# Fitting a minibinder to a bacterial DUF4143 protein

The surface our binder covers on this bacterial DUF4143 domain-containing protein is mostly helical, with oily leucines and a tryptophan lying between charged arginines. The binder is an 88-residue minibinder that meets it with two helices.

Target sequence: MERHDISHPKALTDCVDHSLVSSVSSGILTNTGHLLENLVFTALRRLCPDISYYRTRGGREVDFIVTLRGRSRMLVQACESLAEPQTRKREISALSEAMEEQGLTDGTIVTRNEDERLETPGGVINILPAWRFLLELPESAE

Starting binder: SEELREAIESLEDDIIMFALYILAADIFIIQDRRDIAEAEAEGDEEEIEMLEENIRSDHEEKRGYRRKIAELREELAAVEAALAAAEQ

Every structure and binding outcome here is a computer prediction, not a measurement. Each round alters the template, meaning the best design so far.

## 1. Phe28Trp

Before we order Phe28Trp, is it predicted to hurt binding? Yes, badly. The binder's Phe28, on its first helix, rests against target Ala43 and Arg46. With tryptophan, no reliable complex emerges, perhaps because the larger ring fits poorly.

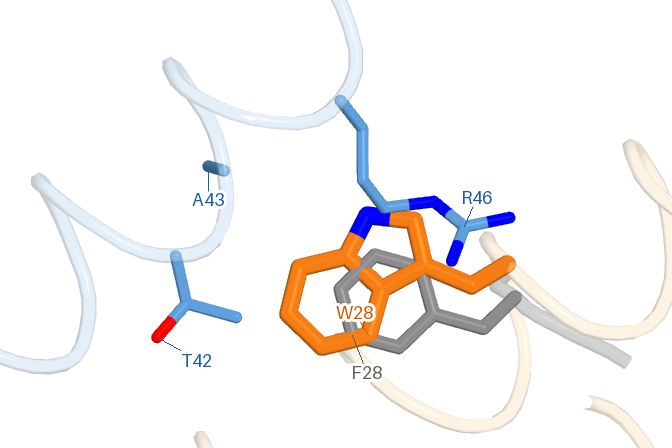
Phe28Trp beside target Thr42, Ala43 and Arg46, with the old side chain gray, the new one orange and target residues blue. The close-ups each come from a single predicted structure, whose polar contacts are dashed; only those that persist from model to model count as bonds in the text.

## 2. Met17Ser + Tyr21Met + Leu23Phe

Does Met17Ser + Tyr21Met + Leu23Phe improve predicted binding? No, it is a large regression. In the template's first helix, Met17 lies against target Leu35, Leu36, Leu39 and Arg112, Tyr21 hydrogen-bonds to the backbone of target Leu35 and Leu39, and Leu23 meets target Leu134. The variant's placement is uncertain. Serine offers little oily surface, but any of the changes could be responsible.

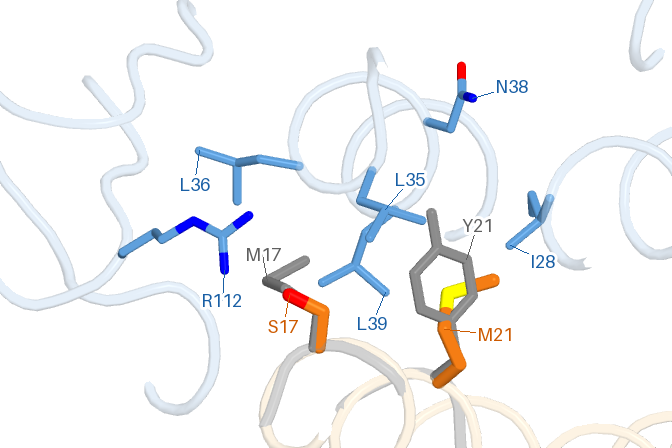
Met17Ser and Tyr21Met on the template's pose, near target Leu35, Leu36 and Leu39.

## 3. Asp13Glu + Ala24Leu + Lys68Arg

How does Asp13Glu + Ala24Leu + Lys68Arg affect recognition of the target? Predicted recognition suffers greatly. Binder Asp13 has a backbone hydrogen bond with target Arg112, Ala24 nestles against target Leu134, and second-helix Lys68 grazes target Leu29. The variant finds no convincing position, possibly because leucine crowds alanine's space.

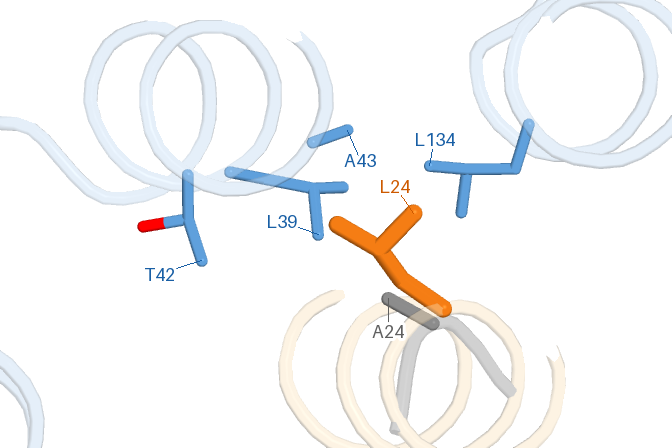
Ala24Leu on the template's pose, near target Leu39, Ala43 and Leu134.

## 4. Ile27Val + Asp32Arg + Asn54Ala

Would swapping in Ile27Val + Asp32Arg + Asn54Ala be an upgrade? No, a steep predicted downgrade. Binder Ile27 covers target Leu134 and Leu135, Asp32 forms a salt bridge with target Arg46, and Asn54 has no lasting contact. No dependable pose remains. Replacing an attraction with two positive charges is a plausible, though unisolated, cause.

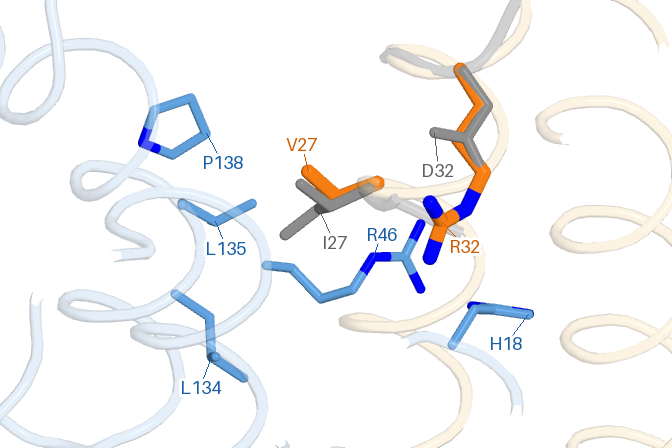
Ile27Val and Asp32Arg on the template's pose, with target Arg46, Leu134 and Leu135.

## 5. Leu23Asn + Asp58Asn + Glu61Lys

Is Leu23Asn + Asp58Asn + Glu61Lys expected to hurt binding? Yes, severely. Binder Leu23 trades its oily contact with target Leu134 for a polar side chain. On the second helix, Asp58 gives up the charge that pairs with target Arg46, and Glu61, which brushes target Ser25, turns positive. Any of these might explain why the complex is unresolved.

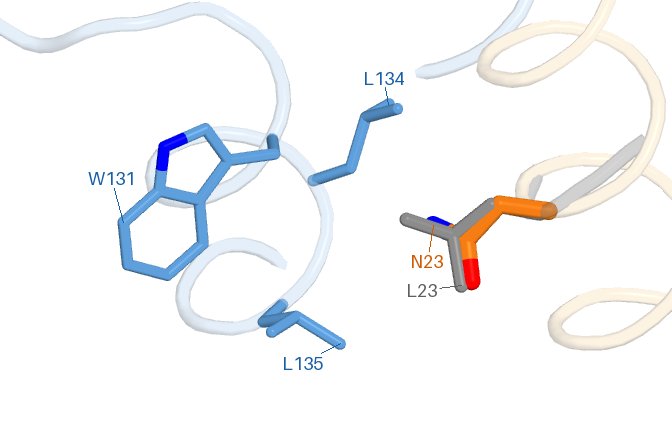
Leu23Asn on the template's pose, near target Trp131, Leu134 and Leu135.

## 6. Leu23Arg + Ala24Ile + Lys68Gln

Is the Leu23Arg + Ala24Ile + Lys68Gln variant an improvement? No, predicted binding falls sharply. Both binder residues beside target Leu134 change, one gaining charge and the other bulk, while Lys68 loses its charge near target Leu29. The docking becomes unreliable, and the effects cannot be separated.

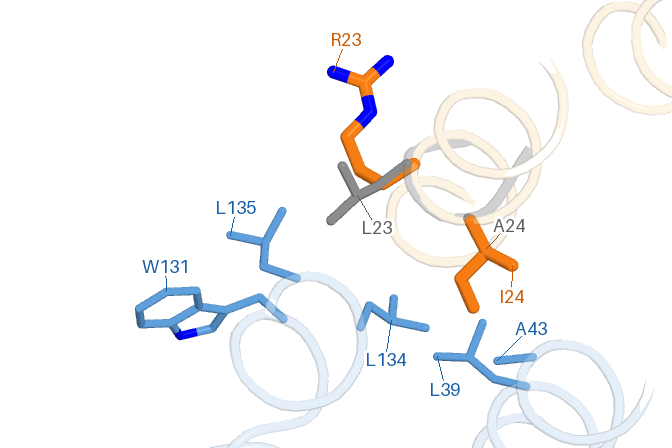
Leu23Arg and Ala24Ile on the template's pose, near target Trp131 and Leu134.

## 7. Glu61Arg

What does Glu61Arg do to recognition? It suffers heavily in the prediction. Binder Glu61 only skims target Ser25, yet the arginine variant has no trustworthy pose. So faint a contact does not explain the loss.

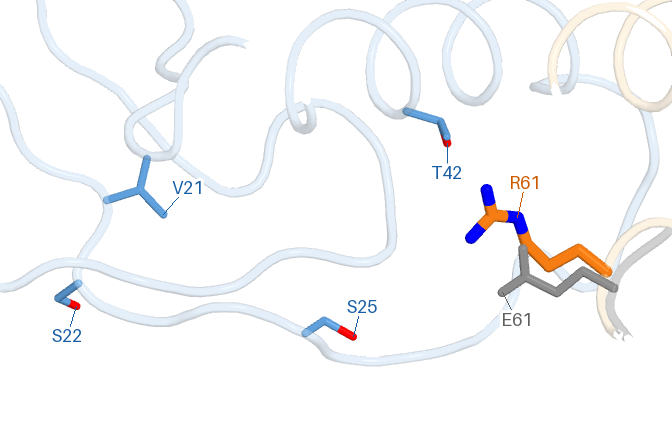
Glu61Arg near target Val21, Ser22, Ser25 and Thr42.

## 8. Tyr65Phe

Suppose we swap in Tyr65Phe: is that an upgrade? No, a predicted downgrade. On the binder's second helix, Tyr65 leans on target Leu29. Without the hydroxyl, the binder shifts and Phe65 merely grazes target Val16 and His18. Binder Gln31 gains a hydrogen bond to target Arg46, but Ile27 leaves target Leu135. The hydroxyl may help set the binder's position.

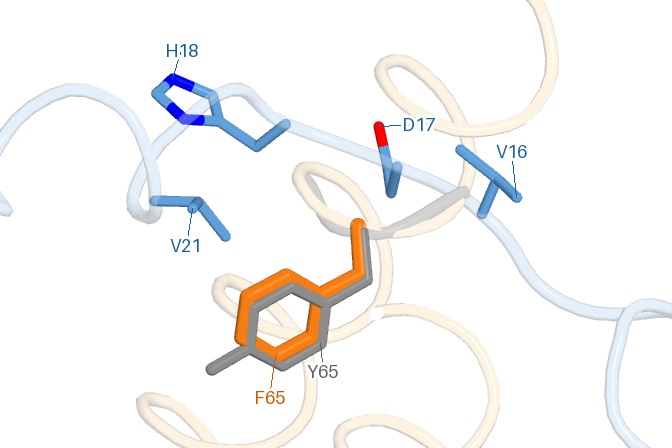
Tyr65Phe near target Val16 and His18, with the old binder overlaid on the new pose.

## 9. Ile27Tyr

Before Ile27Tyr goes on the order sheet, should we expect it to hurt? Yes, modelled binding suffers greatly. Binder Ile27 sits against target Leu134 and Leu135, whereas the tyrosine variant cannot be placed with confidence. A long, polar-tipped ring probably suits this leucine pair poorly.

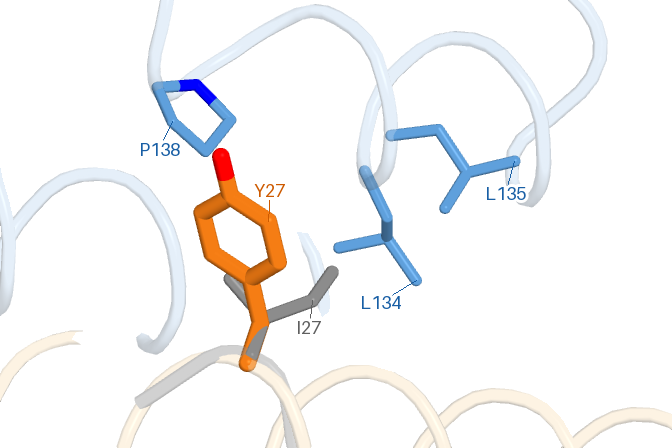
Ile27Tyr on the template's pose, beside target Leu134, Leu135 and Pro138.

## 10. Asp14Leu + Phe28Asp + Glu61Trp

Does Asp14Leu + Phe28Asp + Glu61Trp represent an improvement? No, a major predicted regression. Binder Asp14 lightly touches target Thr32 and Leu35, and Glu61 is similarly marginal, but Phe28 has real contact with target Ala43 and Arg46. No clear complex forms. Aspartate could in principle pair with that arginine, but it sacrifices the ring, and the other changes cloud the verdict.

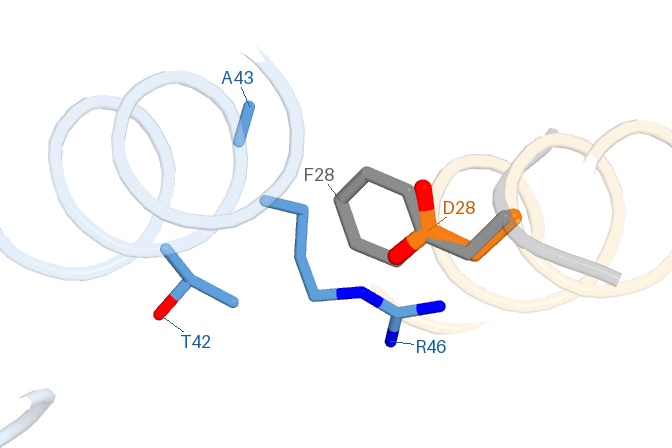
Phe28Asp on the template's pose, near target Thr42, Ala43 and Arg46.

## 11. Phe28Met

How well is the target recognised with Phe28Met? Far less well, by prediction. Methionine keeps the binder oily opposite target Ala43 and Arg46, yet yields no credible pose. Since tryptophan also fares badly, the site seems to need phenylalanine's particular size and flat shape.

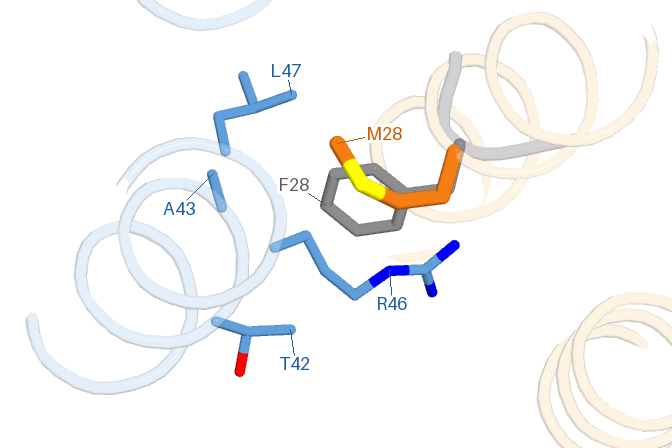
Phe28Met on the template's pose, near target Ala43, Arg46 and Leu47.

## 12. Glu61Ile

Would Glu61Ile be an upgrade? No, a large predicted downgrade. Where binder Glu61 brushes target Ser25, Ile61 presses against target Asn38 and Leu39, but in a different binding arrangement. Every replacement tried here removes a negative charge, which may matter more than the direct contact.

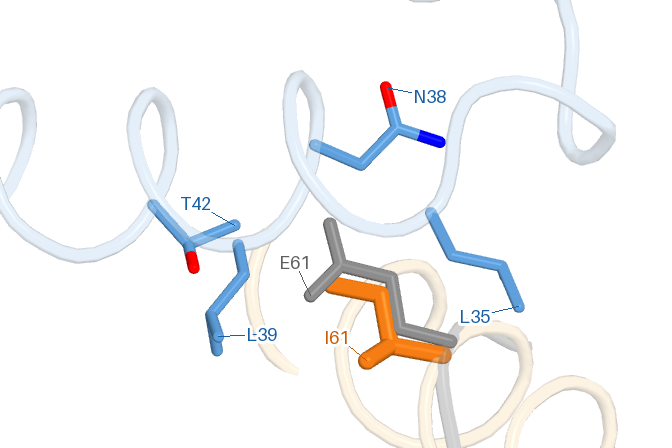
Glu61Ile near target Asn38 and Leu39, with the old binder overlaid on the new pose.

## 13. Ile16Glu

Is Ile16Glu predicted to hurt binding? No, it actually helps. On the binder's first helix, Ile16 has no consistent target contact, while Glu16 just reaches target Asn113. The pose shifts, and binder Met17 lets go of target Leu39. These contacts hardly explain the gain, though a polar residue may suit this edge better. This variant becomes the template.

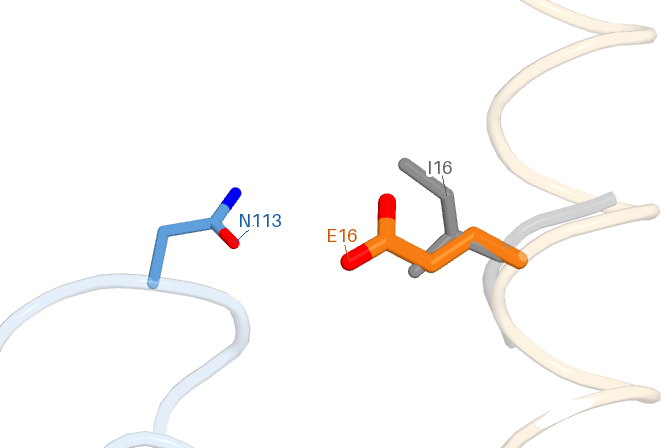
Ile16Glu beside target Asn113.

## 14. Ala7Leu

Does Ala7Leu improve on the new template? No, predicted binding is about the same. The pose moves, but neither side chain, early in the binder's first helix, holds a contact with the target. The template keeps its alanine.

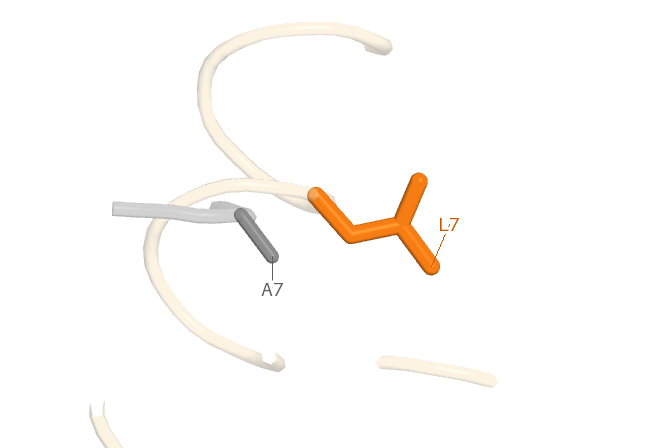
Ala7Leu, with no target residue close enough to draw.

## 15. Leu20Met + Tyr21Arg + Asp58Asn

What effect does Leu20Met + Tyr21Arg + Asp58Asn have on recognition? Predicted recognition suffers badly. Binder Leu20 fits against target Leu39, Trp131 and Leu134, while Tyr21 rests on target Leu39 and hydrogen-bonds to target Asn38 and nearby backbone. The variant has no settled position. Putting charge among leucines and removing Asp58's salt bridge to target Arg46 could both contribute.

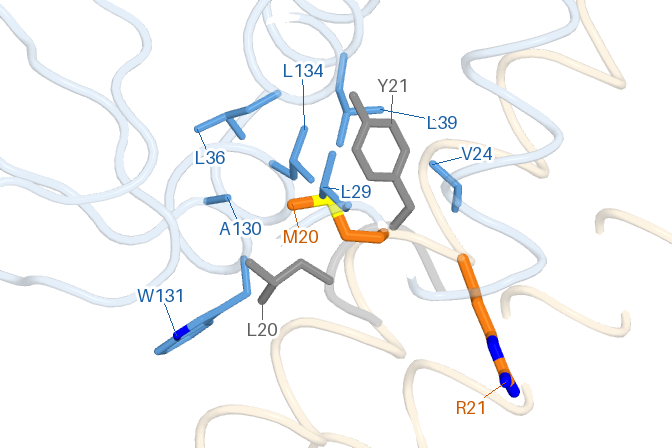
Leu20Met and Tyr21Arg near target Leu36, Leu39, Trp131 and Leu134.

## 16. Ala7Leu + Asp14Asn + Tyr21Phe

Suppose someone swaps in Ala7Leu + Asp14Asn + Tyr21Phe: an upgrade? Yes, a predicted upgrade, and it is kept. In a shifted pose, binder Leu7 now reaches target Val21 and Ser25. Asn14 exchanges aspartate's faint contacts for packing against target Leu29 and a hydrogen bond to the backbone of target Thr30. Phe21 gives up tyrosine's hydrogen bonds and lies against target Leu35, Asn38 and Leu39.

Elsewhere, binder Leu4 gains target His18, Leu11 gains target Ile28, and Asp13 trades its backbone hydrogen bond with target Arg112 for a salt bridge. Ala7Leu alone is neutral, so the gain presumably needs at least one of its companions.

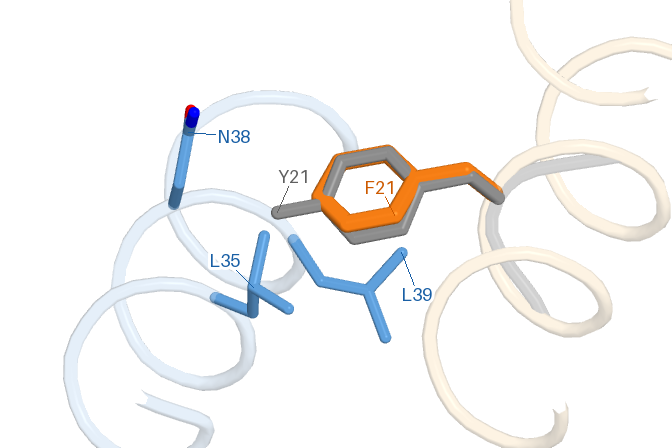
Tyr21Phe beside target Leu35, Asn38 and Leu39, with the old binder overlaid on the new pose.

## What this target wants

The best design carries Ala7Leu + Asp14Asn + Ile16Glu + Tyr21Phe. It is predicted to bind far better than the start, with a confidently modelled interface.

Final binder: SEELRELIESLEDNIEMFALFILAADIFIIQDRRDIAEAEAEGDEEEIEMLEENIRSDHEEKRGYRRKIAELREELAAVEAALAAAEQ

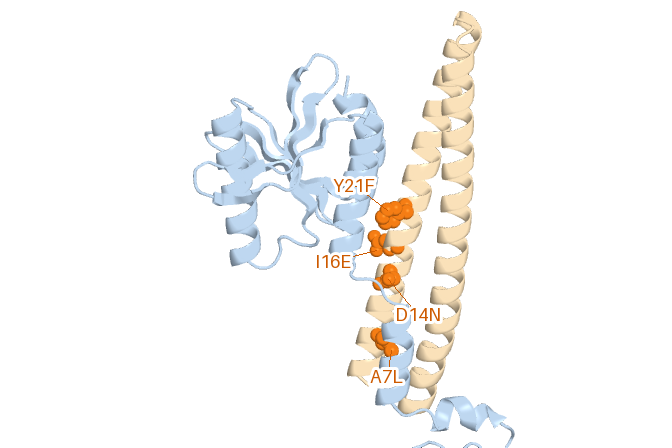
The final complex, with the target pale blue, the binder pale orange and changed side chains as orange spheres.

The predictions favor an oily stripe along the binder's first helix. Leu4, Leu7 and Leu11 cover the target from His18 to Leu29. Met17, Phe18, Leu20 and Phe21 cover the patch around target Leu35 and Leu39, while Leu23, a small Ala24 and Ile27 meet target Leu134. Binder position 28 appears to need phenylalanine against target Ala43 and Arg46.

Around that stripe, they favor polar binder residues: Asp13 facing target Arg112, Asp32 and Asp58 facing target Arg46, Asn14 bonding to target backbone, and glutamate at 16. The binder's second helix adds Lys68, Leu72 and Glu75 around target Ile28.

They argue against replacing binder Phe28, Glu61 or Tyr65, or putting tyrosine at 27. Enlarging Ala24, making position 23 polar and removing the acids facing target Arg46 also look risky, though that evidence comes only from combined changes.